Shaping a nanobody against a YgiT-type zinc finger protein

The target, an archaeal YgiT-type zinc finger domain-containing protein: MKIGTCPICGGKTKEDVVEIKETLNGELYIIKGVQAEVCLQCGERMYSEDELRKIESVRKNILRRMIKPIEVRQVNVVGI

The starting nanobody: QVQLQESGGGLVQAGGSLRLSCAASGSIGGIIAMGWYRQAPGKEREFVAAISDSGRTVYADSVKGRFTISRDNAKNTVYLQMNSLKPEDTAVYYCAVYLSAYGRTFYWGQGTQVTVSS

This is the structural model for those sequences.
């Protein structure tokens, strides 16, 4: 899937591998290795239908507690 | 599932006009933008025009002043009015829909042929 030009701002896009940060059941997850087309001008990330299906499958497995993290990270939580 | 139905392509003489339509149906939660891309034989697909859910438009430089994009929100339909057509506008025109459902996903139509004879 190659878009080339962003339908929001008219900027150039490029194919990239990105991370998605999700909060699911009060826990933060990072989904790595996601294919996207990214606008170089406005930063909009665009996914193919096939990639979206992979993302949703991962989300479902997280919610069902059927996924083993490849890495666990500590997260700093700070107040104002 | 998203379905895109394109219409309005055809053969036209240079200087003529055509109006393309594309209706989106199915699981189309929130449409962020609709638009048109085109691909001529032996060339990469290129952007033509898009219109956002707020009505903001974006045009490729090659079509500014000649093409007008519009939409009917009630019908989830985008239109491309193509005036002053040139032989270099000859291409397969693809409807594209950018949705907020399913995490900002881009969908393509099957394309409609536009041929501009000199």
């Amino acid at each position: 899937m190659k878009i080339g030009t962003c339908p929001i701002c008219g900027g150039k896009t490029k194919e990239d591998v990105v991370e998605i940060k999700e909060t699911l059941n009060g826990e933060l997850y990072i989904i790595k290795g996601v294919q996207a087309e990214v606008c170089l001008q406005c930063g909009e990330r665009m996914y193919s239908e096939d990639e979206l299906r992979k993302i949703e499958s991962v989300r479902k497995n997280i919610l069902r507690r059927m996924i083993k993290p490849i890495e666990v990270r500590q997260v700093n939580v700070v107040g104002i | 599932q998203v379905q895109l139905q394109e219409s309005g392509g055809g053969l036209v003489q240079a200087g003529g006009s055509l109006r393309l339509s594309c209706a989106a149906s199915g699981s189309i939660g929130g449409i962020i933008a609709m638009g048109w891309y085109r691909q001529a034989p032996g060339k990469e697909r290129e952007f033509v025009a898009a219109i956002s859910d707020s009505g903001r438009t974006v045009y490729a430089d090659s079509v500014k002043g000649r093409f007008t994009i519009s939409r009917d929100n009630a019908k989830n339909t985008v239109y491309l009015q193509m005036n002053s057509l040139k032989p270099e506008d000859t291409a397969v025109y693809y409807c594209a829909v950018y949705l907020s459902a399913y995490g900002r996903t881009f969908y393509w139509g099957q394309g409609t042929q536009v041929t501009v004879s000199s």

The site combines the target's M1 to G10 loop, strand residues I20 to E22 and E44 to Y47, and helical E49, L52 and I55. The nanobody's framework and CDR2 meet the loop, while CDR3 pairs backbone to backbone with target Y47. Numbering runs sequentially along each chain, without an antibody scheme. All structures and binding outcomes here are computational predictions, and none is measured. Every substitution is in the nanobody, and each candidate is built on the running best and compared with it.

Q: What does T105->M in CDR3 do?

A: Predicted affinity is higher, and M105 is kept. Both side chains lie against target E49 and L52, but the longer, less polar methionine probably covers this helical surface better.

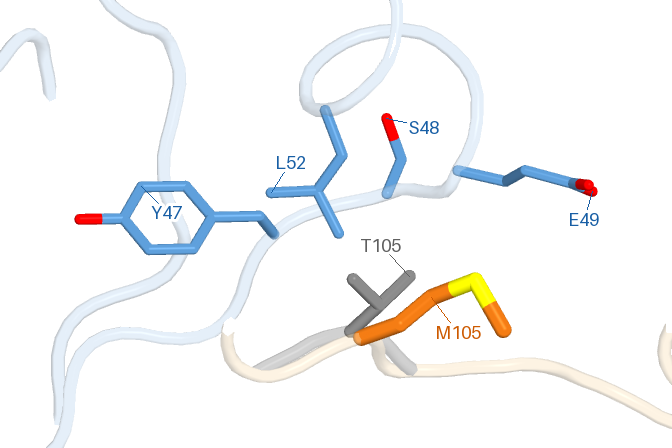
T105->M beside target E49 and L52, with the old side chain gray, the new one orange and the target's residues blue. Here and below, any dashes link polar atoms that lie close in one sampled model; the text goes by what most predictions agree on, which may be fewer bonds.

Q: How does S52->T in CDR2 fare together with Y98->L in CDR3?

A: The pair raises predicted affinity and is carried forward. Binder T52 meets target I8, where serine had no steady partner, and binder I32 joins it. L98 gives up tyrosine's hydrogen bonds to target E44 and R45 but still touches P7, I8 and M46. Better nonpolar packing may outweigh those bonds, though neither substitution can be credited separately.

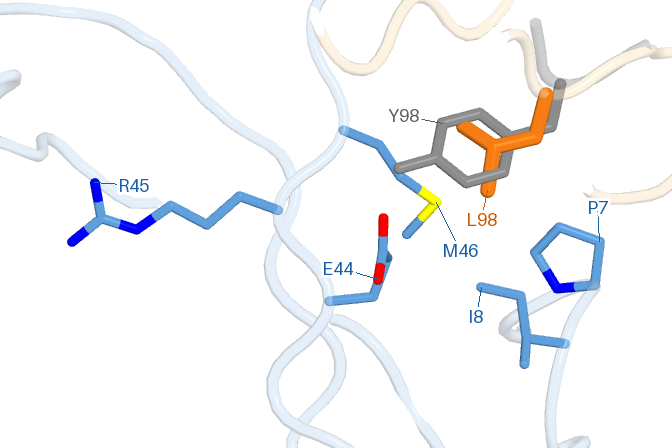
Y98->L with target P7, I8, E44, R45 and M46.

Q: What follows from A50->Q and T52->L, both in CDR2?

A: Predicted affinity is far lower. The old residues rested on target P7 and I8, whereas the new complex cannot be placed with confidence. Crowding by two larger side chains is plausible, but there are no reliable contacts to confirm it.

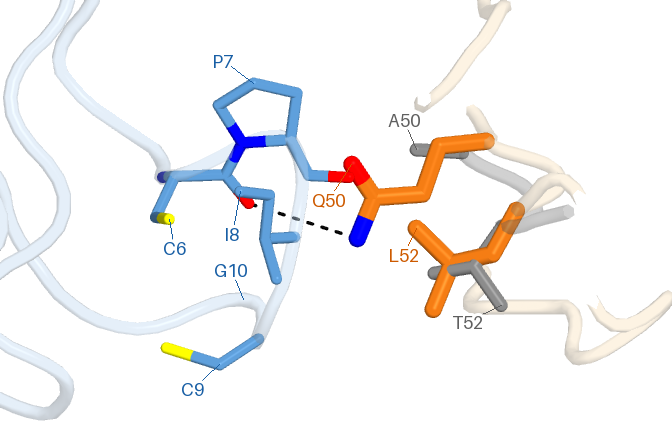
A50->Q and T52->L near target C6 to G10.

Q: What happens with G103->L in CDR3?

A: Predicted affinity is higher, so L103 enters the running best. Glycine had no lasting contact, while leucine reaches target Y47 and L52, presumably burying nonpolar surface. Neighboring binder Y102 also gains contact with target I55 and a hydrogen bond to E22.

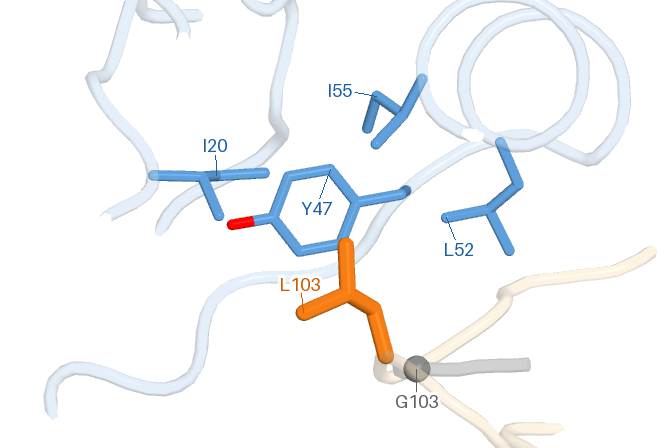
G103->L among target I20, Y47, L52 and I55.

Q: What is the effect of F106->L in CDR3?

A: It lowers predicted affinity and is dropped. Leucine retains target M1, I3 and the backbone bond to Y47, but loses phenylalanine's contacts with P7 and M46. Binder L98 also leaves target P7. The smaller side chain seems to underfill this hydrophobic space.

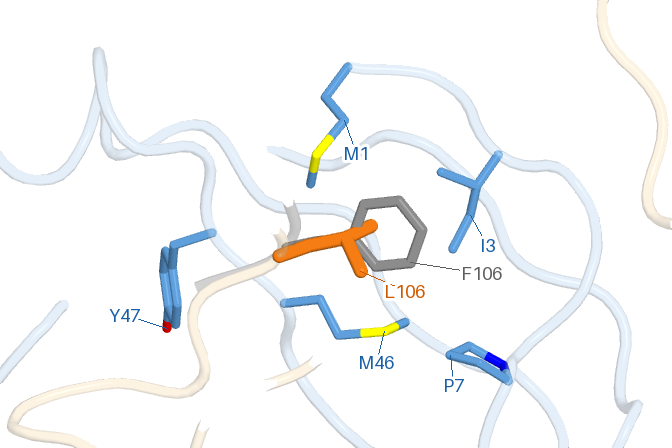
F106->L with target M1, I3, P7, M46 and Y47.

Q: How does R56->K in CDR2 compare?

A: Predicted affinity is about the same, and the running best stands. Arginine donated a hydrogen bond to the backbone of target I8, while lysine only grazes I8 and C9. That bond apparently contributes little.

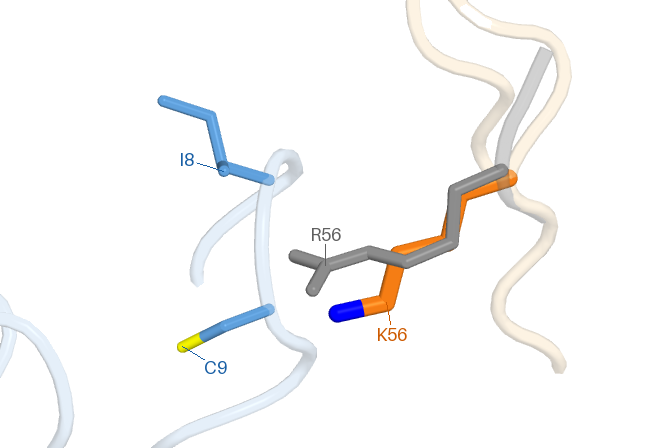
R56->K beside target I8 and C9.

Q: What comes of V58->N in CDR2 with L98->Y in CDR3?

A: This candidate has far lower predicted affinity and is set aside. Valine sat against target C9, which polar asparagine hardly reaches. Y98 regains its hydrogen bond to target E44, while binder R104 loses its packing there. Either substitution could be responsible, and the restored bond does not rescue the pair.

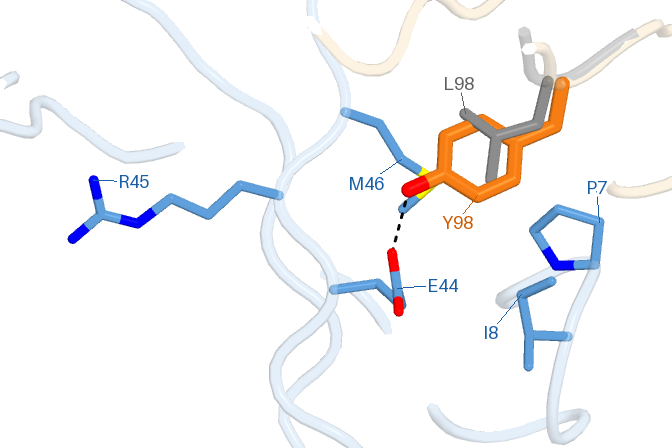
L98->Y with target P7, I8, E44, R45 and M46.

Q: Where does M105->W in CDR3 lead?

A: To lower predicted affinity, so methionine stays. Tryptophan touches the same target E49 and L52, leaving no lost contact to explain the result. Since methionine outperforms both threonine and tryptophan, the spot may suit a flexible side chain of moderate bulk.

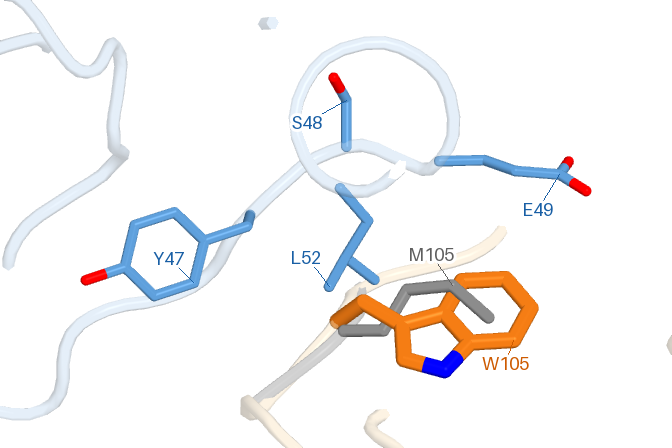
M105->W beside target E49 and L52.

Q: How do V58->I in CDR2 and F106->Y in CDR3 perform together?

A: Predicted affinity is far lower, and neither is kept. I58 extends valine's contact with target C9 to I8 and G10. Y106 trades target M1 and P7 for Y47 and S48, and the salt bridge from binder E44 to target K2 disappears. The hydroxyl may displace the ring, though I58 could share the blame.

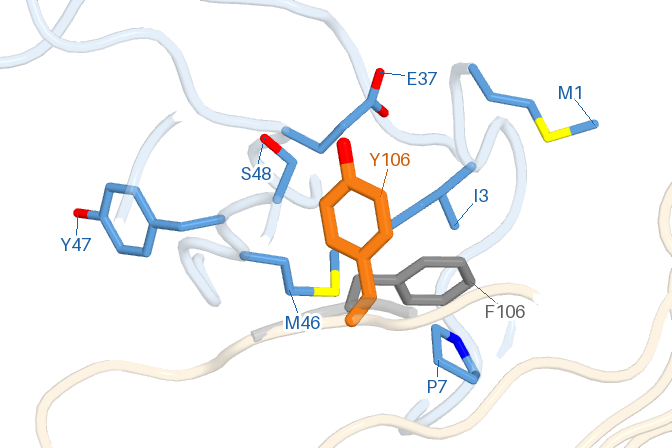
F106->Y with target M1, I3, P7, M46, Y47 and S48.

Q: What happens when I32->L in CDR1 accompanies R56->K in CDR2?

A: Predicted affinity is higher, and both are carried forward. L32 touches target I8 as isoleucine did, and K56 again forfeits the backbone bond. Binder L103 gains target I20 and I55, while polar contacts with target K2 and E22 go. R56->K alone was neutral, which points toward L32, although its own contacts do not show why.

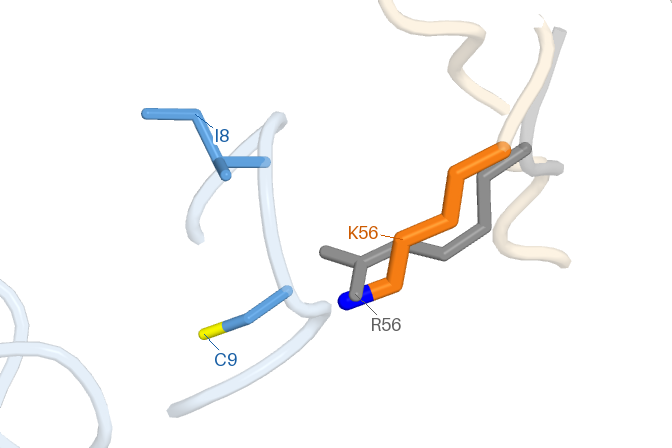
R56->K near target I8 and C9.

Q: What do L103->F and F106->N in CDR3 produce?

A: Far lower predicted affinity, leaving the running best unchanged. F103 keeps leucine's target partners I20, Y47, L52 and I55. N106 holds only the backbone bond to target Y47, shedding M1, I3, P7 and M46. That lost packing is the likelier cause, though the two are not tested apart.

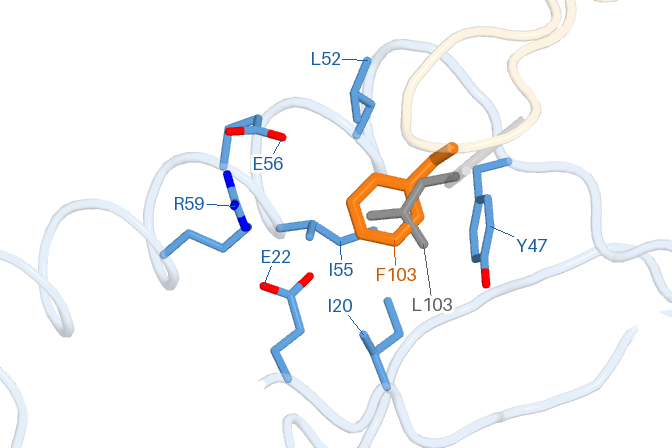
L103->F among target I20, Y47, L52 and I55.

Q: How does A50->V in CDR2 fare with R104->Y in CDR3?

A: Predicted affinity ends up far lower, and the pair is discarded. V50 still meets target P7, but binder V58 loses target C9. Y104 preserves the backbone pairing and adds target I8, yet cannot form arginine's salt bridge to target E44. Crowding, lost charge or both may be responsible.

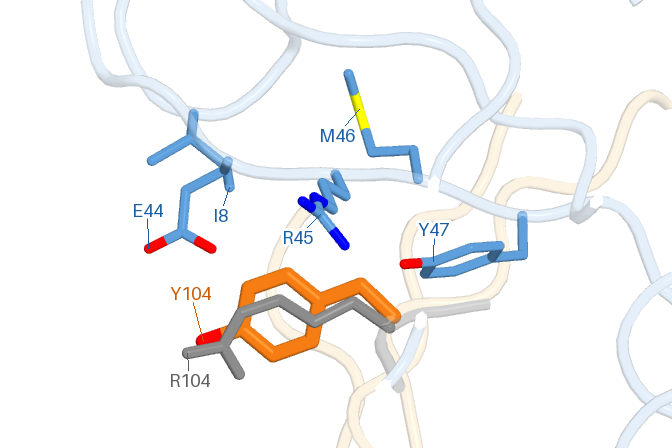
R104->Y with target I8, E44, R45, M46 and Y47.

Q: What does Y107->I in CDR3 do?

A: Predicted affinity is essentially unchanged, and Y107 remains. Tyrosine only brushed target E49 and isoleucine has no consistent partner, so this position seems peripheral.

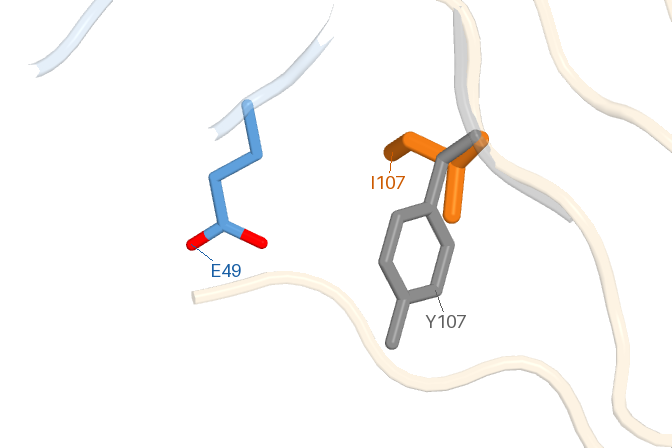
Y107->I near target E49.

Q: What results from R104->K and F106->H in CDR3?

A: The candidate is dropped, with far lower predicted affinity. Lysine preserves the salt bridge to target E44. Histidine keeps target I3 but exchanges M1, P7 and M46 for Y47 and S48, much like tyrosine. The more polar ring is the stronger suspect, without clearing K104.

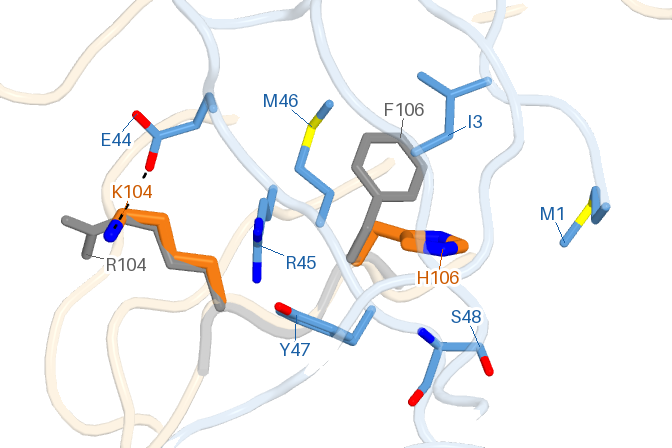
R104->K and F106->H with target M1, I3 and E44 to S48.

Q: How about F106->Y with Y107->W in CDR3?

A: Predicted affinity is far lower, so neither is adopted. W107 makes fuller contact with target E49, but Y106 again leaves target M1 and P7. The same shift in both Y106 candidates suggests that the hydroxyl fits poorly, although it is never tested alone.

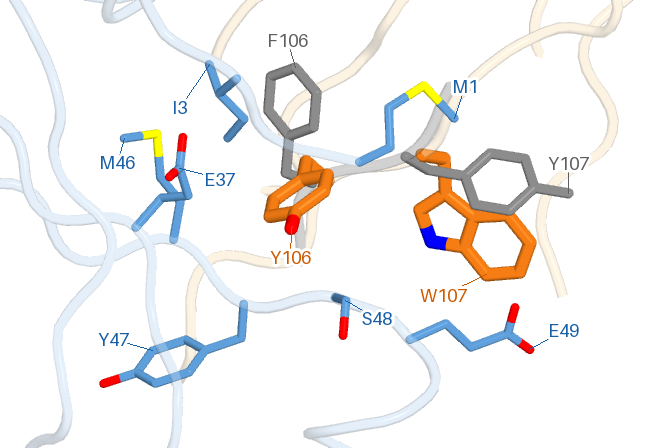
F106->Y and Y107->W with target M1, I3 and M46 to E49.

Q: What is the effect of F106->R in CDR3?

A: It gives far lower predicted affinity and is rejected. Arginine forms a salt bridge with target E37 and keeps M46, but abandons M1, I3 and P7. Binder Y37 also loses target I3 and its hydrogen bond to T5. One ion pair apparently cannot replace this hydrophobic cluster.

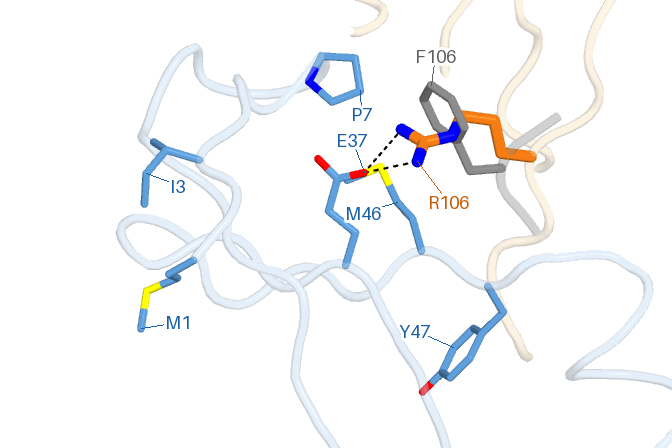
F106->R with target M1, I3, P7, E37, M46 and Y47.

Q: How does A50->I in CDR2 compare?

A: Predicted affinity is far lower, and alanine stays. Isoleucine adds target I8 to the P7 contact, but binder V58 loses target C9, as it did with V50. Extra bulk probably pushes the target loop away, which would fit the glutamine candidate too.

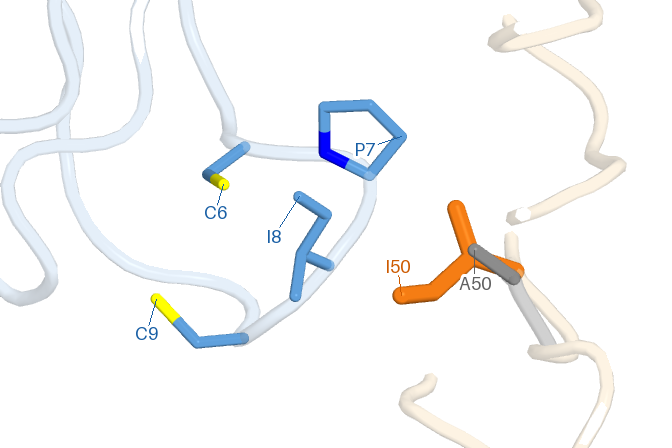
A50->I beside target C6, P7, I8 and C9.

Q: What follows from L103->D in CDR3?

A: Far lower predicted affinity, so leucine is retained. Aspartate still touches target Y47 and L52, but loses I20 and I55 and sits close to negatively charged E22. Repulsion and the cost of burying a charge probably act together.

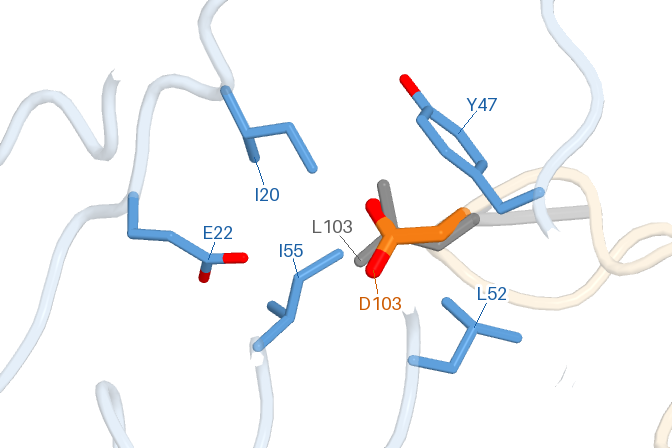
L103->D with target I20, E22, Y47, L52 and I55.

Q: How do L32->D in CDR1 and L98->F in CDR3 fare?

A: Predicted affinity is far lower, and the running best holds. D32 scarcely reaches target I8, which L32 covered, and F98 swaps target I8 for I3 while keeping P7 and M46. Uncovering I8 from two sides may explain the result, but the shares are unknown.

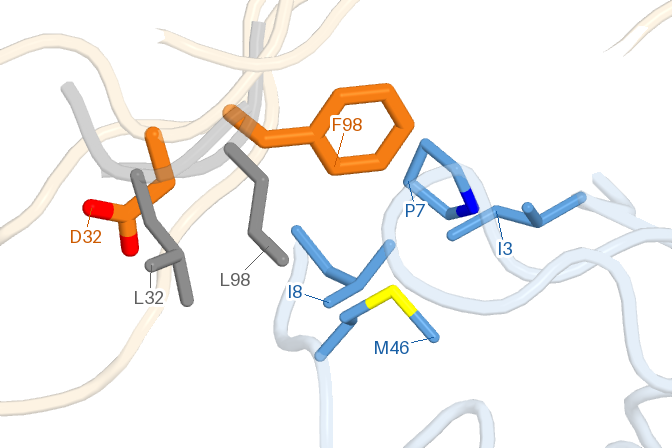
L32->D and L98->F with target P7, I8, I3 and M46.

The best design overall carries I32->L, S52->T, R56->K, Y98->L, G103->L and T105->M. Its predicted affinity is far higher than the start's, and its interface is modelled with confidence.

Its sequence is: QVQLQESGGGLVQAGGSLRLSCAASGSIGGILAMGWYRQAPGKEREFVAAITDSGKTVYADSVKGRFTISRDNAKNTVYLQMNSLKPEDTAVYYCAVLLSAYLRMFYWGQGTQVTVSS

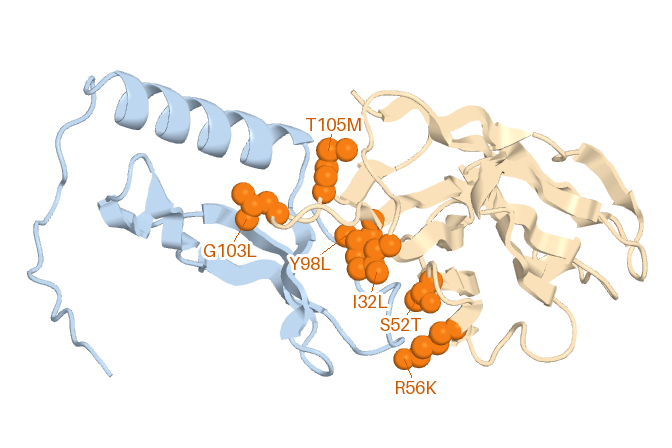
The whole final complex, with the target pale blue, the nanobody pale orange and the side chains that differ from the start as orange spheres.

For this target, the predictions favor closely fitted nonpolar side chains. Binder position 106 prefers phenylalanine, which spans target M1, I3, P7 and M46. Around target P7 to C9, the favored arrangement is a small A50 flanked by L32, T52, V58 and L98, though several of these are tested only in pairs. Framework Y37 and F47 support it at target I3 and T5.

Toward the target's helix, the predictions favor leucine at binder position 103 and methionine at 105. Between them, R104 supplies a salt bridge to target E44 and shares with F106 the backbone pairing to Y47, though its charge is never varied alone. Binder positions 56 and 107 tolerate the single substitutions tried.

The predictions argue against extra bulk at binder position 50, a smaller, polar or charged side chain at 106, a negative charge at 103 and tryptophan at 105. Here an added hydrogen bond or salt bridge does not appear to make up for disturbed hydrophobic packing.